Changing an antibody Fv against sugar fermentation stimulation protein B

A tyrosine in a loop stood out in this site, with both antibody chains gathered around its ring. It belonged to the target, sugar fermentation stimulation protein B (Ner-like protein) from Enterobacterales. All structures were computed rather than measured, and every effect on binding was a prediction drawn from those modelled interfaces.

Target sequence: MNNVRNDWHQADIIAALRKRGTTLAAVSREAGLSSSTLANTLSRPWPKGEWIIANYLEIYPSEIWPSCYFDS

Starting Fv: VH: EVQLVESGGVLVKPGGSLKLSCAASGFTISSYPMSWVRQTPEKRLEWVATIVIFGNIIYYTDDVKGRFTVSRDNARNNLFLQMSHLRSEDTGIYYCSRGKKRPFPSFWGRGTTLTVSS VL: DIQMTQSPTSLSVSVGETVTITCRISENIYNLLAWYQQKEGKSPQLLVYATSKRADGVPSRFSGSGSGTQYSLKINSLQSEDFGNYYCQHSLGLPRTFGGGTKVEIK

Predicted complex (target, then binder):
Amino acid sequence: MNNVRNDWHQADIIAALRKRGTTLAAVSREAGLSSSTLANTLSRPWPKGEWIIANYLEIYPSEIWPSCYFDS
Amino acid sequence: EVQLVESGGVLVKPGGSLKLSCAASGFTISSYPMSWVRQTPEKRLEWVATIVIFGNIIYYTDDVKGRFTVSRDNARNNLFLQMSHLRSEDTGIYYCSRGKKRPFPSFWGRGTTLTVSS
Amino acid sequence: DIQMTQSPTSLSVSVGETVTITCRISENIYNLLAWYQQKEGKSPQLLVYATSKRADGVPSRFSGSGSGTQYSLKINSLQSEDFGNYYCQHSLGLPRTFGGGTKVEIK
Repeated sequence: MNNVRNDWHQADIIAALRKRGTTLAAVSREAGLSSSTLANTLSRPWPKGEWIIANYLEIYPSEIWPSCYFDS
Repeated sequence: EVQLVESGGVLVKPGGSLKLSCAASGFTISSYPMSWVRQTPEKRLEWVATIVIFGNIIYYTDDVKGRFTVSRDNARNNLFLQMSHLRSEDTGIYYCSRGKKRPFPSFWGRGTTLTVSS
Repeated sequence: DIQMTQSPTSLSVSVGETVTITCRISENIYNLLAWYQQKEGKSPQLLVYATSKRADGVPSRFSGSGSGTQYSLKINSLQSEDFGNYYCQHSLGLPRTFGGGTKVEIK
């Protein structure tokens, strides 16, 4: 299996959101959270936070964090 | 023009097997998350399965795990739903859908009807 | 699983009236709520995503709102083409549960 990707770096997640005209802080507030809550998710896994970010990037969390889903 | 055309829905007895097809045109199915969603005779919508862009990950709703298998034929641009051990509660209209990925909208096929009845 | 309770189950209304459909959720879904419209004999079509964002081509008379565990779809000055079924759906995790539907029909 040569197609397994590494997890996205935090910088890539932030850049992808900015290319869509938004920020982690803005997404966090739209989700009803404090501005910093989703940034904290990038350093400590929180499955619901991962789904929030993935929804805004219009992909599935397993495409951003393969290590959490492939288990191998 | 984007099109999704489902086919293969028929009357099947309980315990039977069936393969549904979804022919896609106007886009490449391997570039989008693709889903199967069914609508019961009572008009309820139920998510069935999703295959993500990598094609190695397929998510199923719990009551179809072990009975249903999703696959793609990228060369023919087709999505499939192989079903076995069919039950009466599997009866419904089966839609193939392409997830939203801006700037591209979500898109649903017109559905194919499966009836599971003795 | 996240449970979605949609109300009312049906509405009989006249063209020009304002309609509100409510979706209550068993847990916080962080505004990850979509609304679909299904006209008679057609497949569902996305109207609203992320609570309040209209899909392309959706008229401004459709508006979504809400937060936490309660969300609403409002149709201002309903038009004859708006009759049909409406469904809410969450996208926080799997399964992506739908509400039971609301039939909007002409009085």

HC and LC mark the binder's heavy and light chains, each numbered sequentially rather than by an antibody scheme. The tyrosine was target Y60, surrounded at the start by HC P33, T50 and V52 and LC R96. The HC also reached the acidic target residues E58 and E63, while the LC lay along the target helix carrying K48, W51, I52 and N55. Each mutant was made from, and compared with, the best design so far, called the working design.

Mutant 1 combined HC P33L in CDR-H1, HC V52L in CDR-H2 and LC S91N in CDR-L3. The proline and valine had rested against target Y60, and the serine had hydrogen bonded to target N55 through both backbone and side chain. The set was predicted to be damaging. No reliable binding arrangement emerged, so the loss could not be traced to any one of the larger side chains.

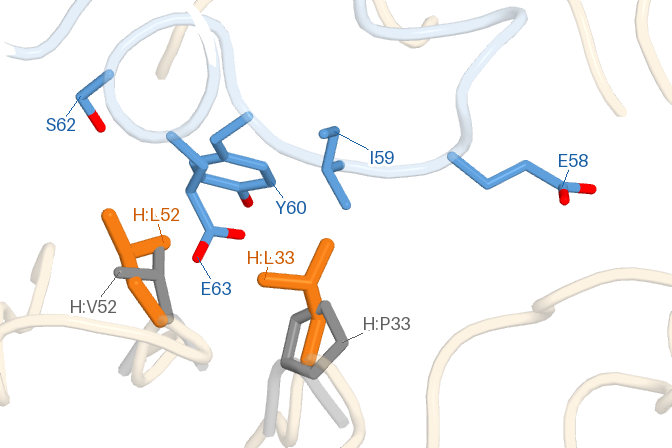
HC V52L and P33L near target I59, Y60 and E63, with old side chains gray, new ones orange and target residues blue. Here and below, any dashes link polar atoms that lie close in one sampled model; a bond that most other predictions lack is treated as absent in the text.

Mutant 2 carried LC S91N alone, replacing the small hydroxyl that bonded to target N55. By itself the change was predicted to be severely damaging, and the complex again had no dependable pose. Asparagine can also hydrogen bond, but its longer reach may not have fitted this spacing.

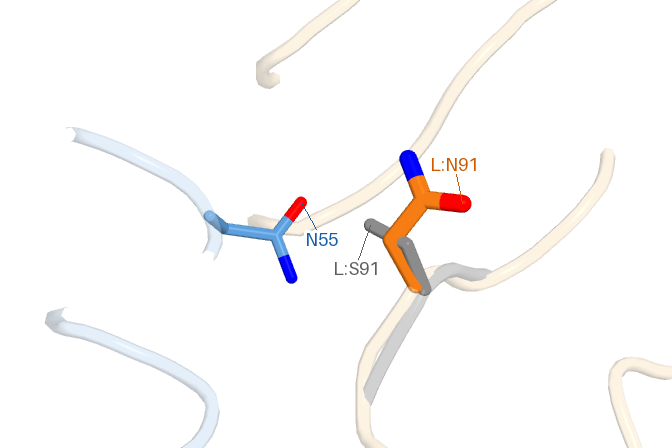
LC S91N beside target N55.

Mutant 3 paired LC S91N with HC P103A in CDR-H3. Unlike the serine with its bonds to target N55, the proline had no consistent partner. The pair was predicted to be tolerated, roughly matching the working design, which was retained. LC N91 now bonded to target N55, HC A103 lay against target N55 and E58, and the CDR-H2 backbone bonded to target E63, though HC K100 lost its salt bridge. Only the alanine separated this from mutant 2, suggesting that removing the proline ring let the loops accommodate asparagine.

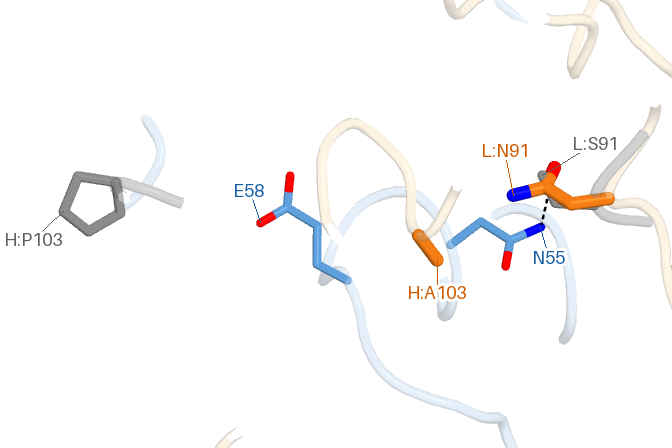
LC S91N and HC P103A with target N55 and E58.

Mutant 4 introduced LC L32F in CDR-L1 and LC L94I and R96K in CDR-L3. The original residues had touched target I52 and N55, target W51, and target Y60, respectively. These changes too were predicted to be tolerated, with no clear gain, and were not kept. Each new residue preserved those contacts, and the phenylalanine also reached target Y56. Keeping hydrophobic side chains on the helix and a long cation at the tyrosine probably left the fit much as it was.

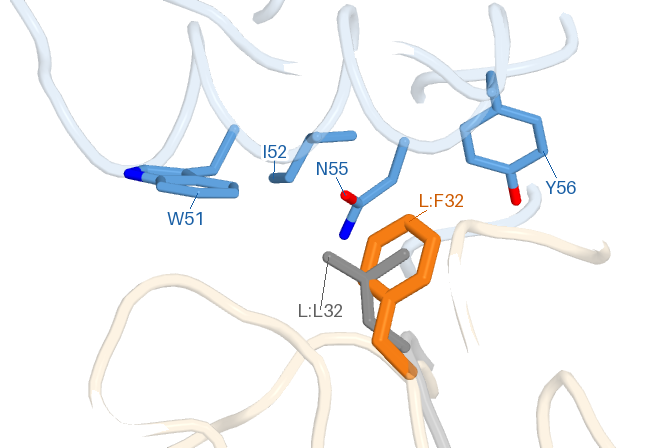
LC L32F among target W51, I52, N55 and Y56.

Mutant 5 brought together HC F54Y in CDR-H2 and LC L92I and G93Y in CDR-L3. The phenylalanine had leaned on target R5, the leucine had leaned on target K48, and the glycine had grazed target W51. The prediction was strongly damaging, with no trustworthy pose. Trading glycine for a ring was the most drastic step and may have strained CDR-L3, but it was not isolated.

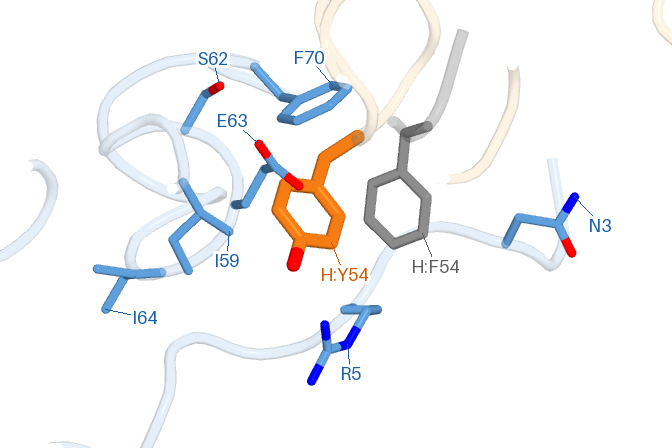
HC F54Y near target R5, E63 and F70, with the mutant laid onto the earlier design's pose.

Mutant 6 consisted of HC T50N, HC R102H and LC L92G. The threonine had touched target Y60 and the leucine target K48, while the arginine, in CDR-H3, had formed a salt bridge with target E58 and sat near the like charge of target R20. Together they were predicted to be very damaging. The model found no settled complex. Histidine is short and mostly neutral, and glycine has no side chain, so several supports may have gone at once.

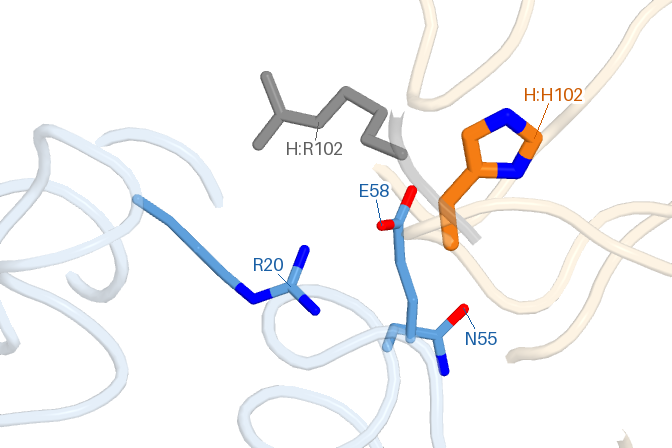
HC R102H near target R20, N55 and E58, with the mutant laid onto the earlier design's pose.

Mutant 7 joined HC P33L, HC I53R in CDR-H2 and LC L94I. The old residues had lain against target Y60, E63 and W51, in that order. This combination was predicted to be advantageous and became the working design. HC L33 covered target I59 as well as Y60, HC R53 touched target I59 and formed a salt bridge with target E63, and LC I94 stayed on target W51. HC T50 gained a hydrogen bond to target Y60, while HC F54 left target R5. A cation beside a glutamate and wider hydrophobic coverage were both plausible benefits, though their shares could not be separated.

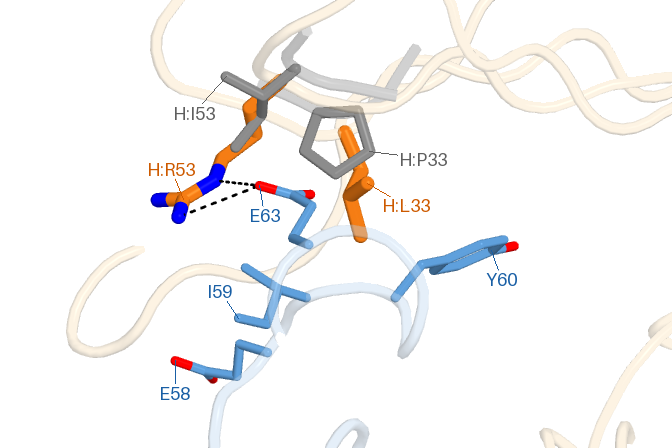
HC P33L and I53R with target E58, I59, Y60 and E63.

Mutant 8 placed LC S91N alone on this new background, where the serine still bonded to target N55. A heavily damaging effect was predicted. The asparagine lost those bonds and only brushed target W51 and N55. HC P103 was still present, consistent with the idea that asparagine fitted poorly alongside that proline.

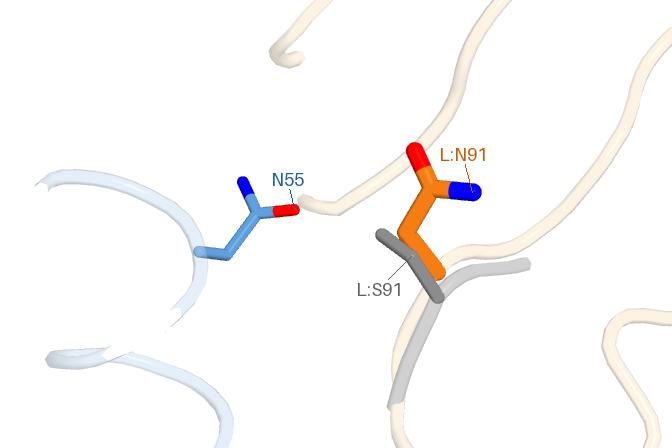
LC S91N next to target N55.

Mutant 9 made HC K100N and R102E in CDR-H3. The lysine had formed a salt bridge with target E58, and the arginine had bonded to the backbone of target R20 and, through its own backbone, to target E58. The pair was predicted to be severely damaging. HC N100 hardly reached target E58, HC E102 kept only the backbone bond to it, and HC V52 came away from target Y60 and E63. Turning a basic loop acidic probably suited this acidic patch badly.

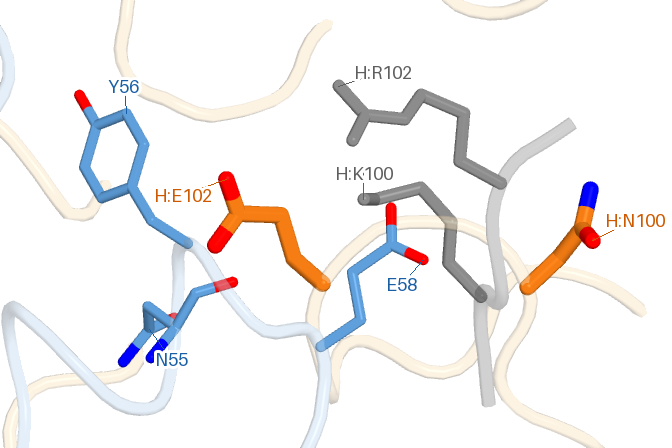
HC R102E and K100N near target N55, Y56 and E58, with the old binder laid onto the new pose.

Mutant 10 coupled LC Y30S in CDR-L1 with the reversion LC I94L. The tyrosine had nestled among target A31, L33, W46, K48 and I52, and the isoleucine had touched target W51. The outcome was predicted to be highly damaging, and no credible pose was obtained. Since leucine had served at LC 94 in the starting design, the likelier cause was that serine could not fill the tyrosine's largely hydrophobic niche.

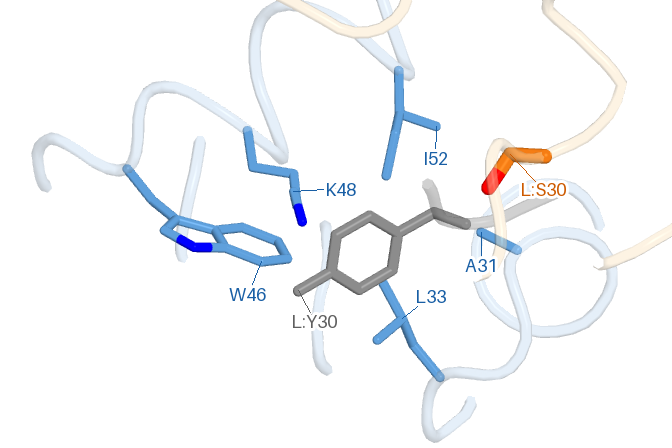
LC Y30S among target A31, L33, W46, K48 and I52.

Mutant 11 carried only HC P103A, at a proline still without a regular target contact. The change was predicted to be advantageous and was carried forward. The alanine lay against target N55 and E58 and made a backbone-to-backbone hydrogen bond with N55. Proline lacks an amide hydrogen and restricts the backbone, so replacing it probably enabled both the bond and a rearrangement of CDR-H3. HC R102 now formed a salt bridge with target E30 and bonded to target Y56, and the HC K101 backbone bonded to target E58. HC K100 gave up its salt bridge, and HC V52 its contact with target Y60.

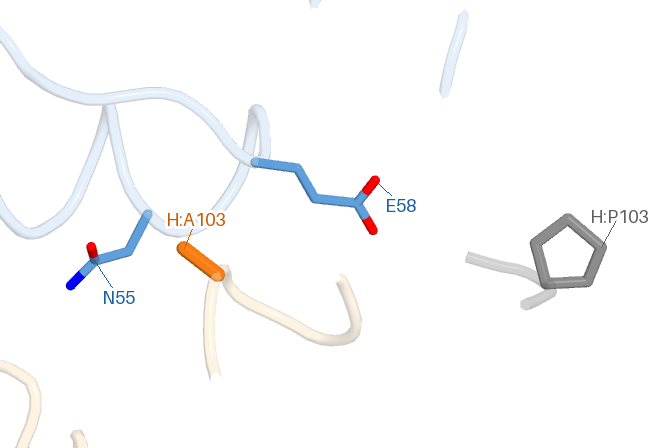
HC P103A with target N55 and E58, with the old binder laid onto the new pose.

Mutant 12 comprised LC Y30L, G93F and I94L. The tyrosine had filled its niche between target A31 and I52, the glycine had skimmed target W51, and the isoleucine had rested on it. These were predicted to be strongly damaging. LC L30 kept target L33, K48 and I52 but lost A31 and W46. LC F93 spread over target P47, K48 and W51, and LC L94 touched target W51 and Y60. The added contacts evidently did not compensate, perhaps because the niche was underfilled or the loop needed its glycine.

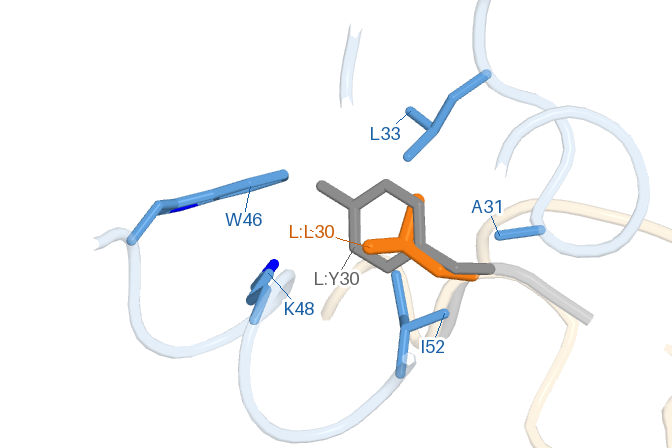
LC Y30L among target A31, L33, W46, K48 and I52.

Mutant 13 replaced two arginines, through HC R102K and LC R96W. The first had engaged target E30 and Y56, and the second had touched target Y60 and hydrogen bonded to it and to target N55. Swapping both was predicted to be very damaging, leaving the pose undetermined. Lysine keeps the charge but not arginine's broad bonding group, and tryptophan is rigid and uncharged, so either could have contributed.

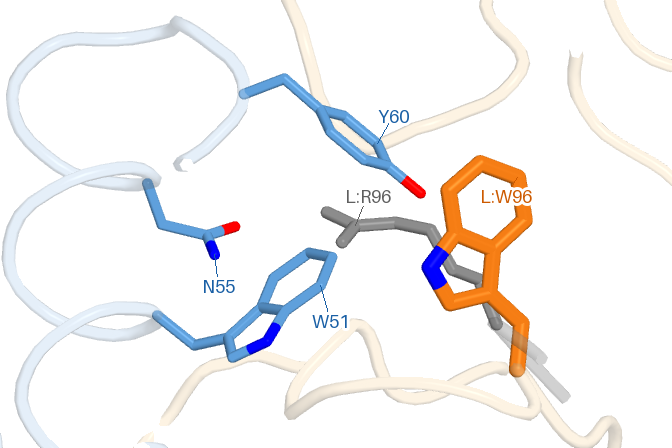
LC R96W near target W51, N55 and Y60.

Mutant 14 tested LC L32Y alone, where the leucine had touched target I52. It was predicted to be damaging. The tyrosine bonded to the backbone of target I52 and also touched N55, but HC A103 lost its backbone bond to N55 and LC N31 left target A31. The new side chain may have displaced better interactions. Phenylalanine had been tolerated in mutant 4, so the hydroxyl or the changed surroundings, rather than the ring alone, seemed responsible.

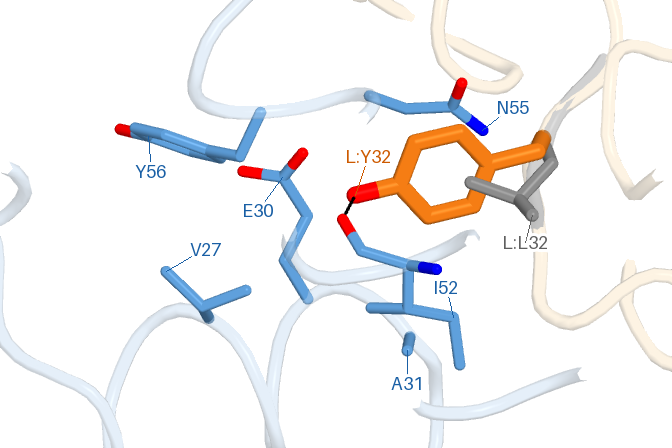
LC L32Y near target A31, I52, N55 and Y56.

Mutant 15 combined HC V52L and K100G. By then the valine touched only target E63, and the lysine scarcely met target E58. The pair was predicted to be advantageous and was adopted as the working design. The longer leucine reached target Y60 while keeping E63. The glycine stayed marginal to target E58, and HC K101 lost its backbone bond there. Renewed packing on the tyrosine was a likely benefit, although added flexibility in CDR-H3 could also have mattered.

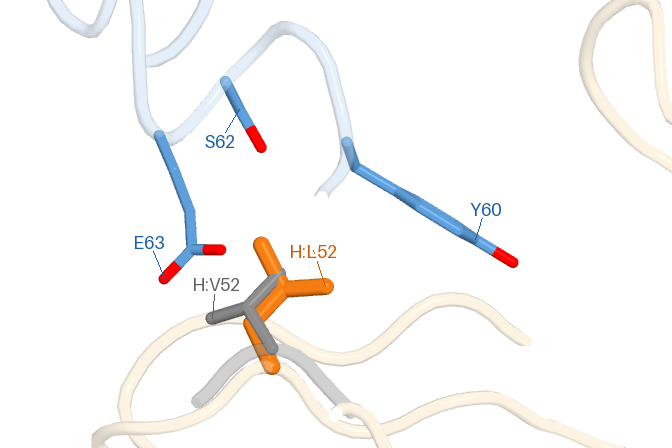
HC V52L with target Y60, S62 and E63.

Mutant 16 introduced LC G93V and R96F. The glycine had been at the edge of target W51, and the arginine had bonded to target N55 and Y60. A severely damaging result was predicted. Both new side chains touched target W51, and the phenylalanine stayed on Y60, but the arginine's hydrogen bonds vanished. So did the HC A103 backbone bond to target N55 and the LC Y30 contact with target K48. Hydrophobic contact appeared a poor substitute for this polar network, and valine may also have constrained the loop.

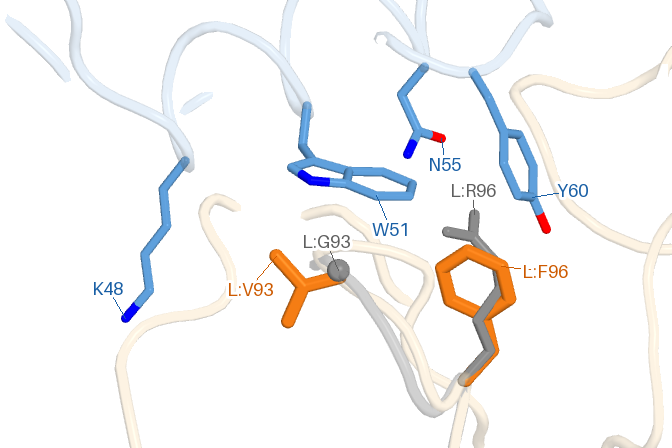
LC R96F and G93V near target K48, W51, N55 and Y60.

Mutant 17 grouped HC G99S and P105F, both in CDR-H3, with LC S91N. Only the LC serine had a steady partner, target N55. The group was predicted to be tolerated, offering no clear advantage, and was set aside. LC N91 kept the bonds to target N55, HC S99 just reached target E58, and HC F105 found no lasting contact. HC L52 slipped off target E63 and HC A103 off target E58. As in mutant 3, asparagine was accommodated with alanine at HC 103.

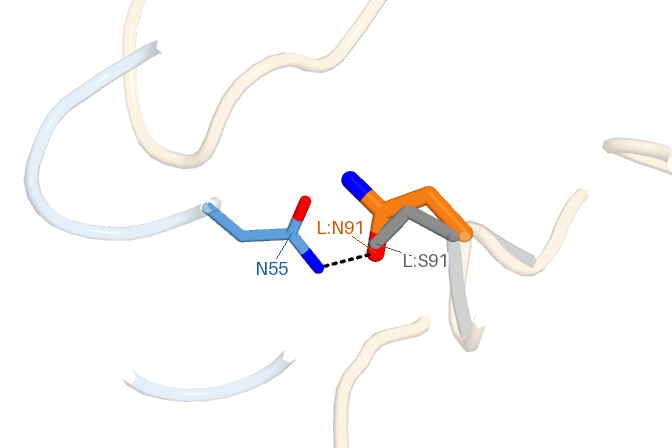
LC S91N with target N55.

Mutant 18 carried HC S106A in CDR-H3, LC T51A in CDR-L2 and LC S91N. The first two positions had no persistent target contact, while LC S91 bonded to target N55. These changes were predicted to be tolerated as well, and the working design stood. Neither alanine engaged the target, and the asparagine reproduced the serine's bonds. Small new contacts, from HC F54 to target E63 and LC K53 to target E30, brought no evident gain.

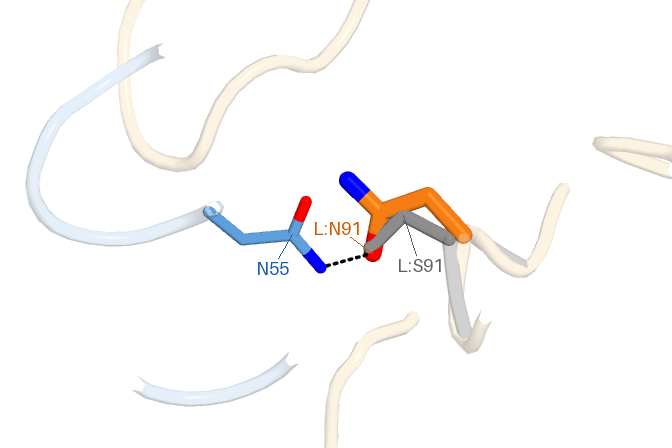
LC S91N alongside target N55.

The best design overall was mutant 15, predicted to bind far better than the start and modelled with a confident interface. It carried HC P33L, V52L, I53R, K100G and P103A, together with LC L94I.

Final Fv: VH: EVQLVESGGVLVKPGGSLKLSCAASGFTISSYLMSWVRQTPEKRLEWVATILRFGNIIYYTDDVKGRFTVSRDNARNNLFLQMSHLRSEDTGIYYCSRGGKRAFPSFWGRGTTLTVSS VL: DIQMTQSPTSLSVSVGETVTITCRISENIYNLLAWYQQKEGKSPQLLVYATSKRADGVPSRFSGSGSGTQYSLKINSLQSEDFGNYYCQHSLGIPRTFGGGTKVEIK

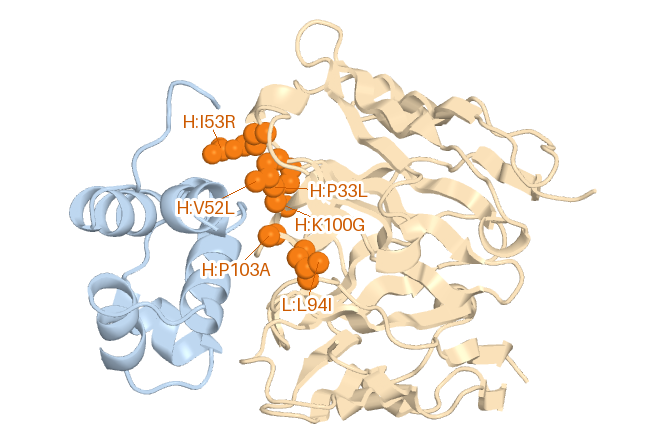
The whole final complex, with the target pale blue, the binder pale orange and side chains that differ from the start as orange spheres.

The predictions favored enclosing target Y60 with aliphatic side chains at HC 33, HC 52 and LC 94, the last also covering target W51, and with hydrogen bonds from HC T50 and LC R96. Beside this core, HC I57 and Y59 extended the packing to target Y69 and F70. Target N55 was best served by polar partners: LC R96, serine at LC 91 and a backbone freed of proline at HC 103. Asparagine at LC 91 was tolerated only when HC 103 was alanine. The models also favored complementary charges, with arginines at HC 53 and 102 facing target E63 and E30 and LC E27 facing target K48, and a large aromatic at LC 30 in the niche lined by target A31, L33, W46 and I52.

The predictions argued against tyrosine at LC 32 and against asparagine at LC 91 alongside HC P103. They also disfavored shrinking LC Y30, replacing HC R102 or LC G93, and putting an aromatic at LC 96, although these were seen only in combination with other changes. Extra contacts were generally not favored when they came at the cost of the hydrogen bonds around target N55.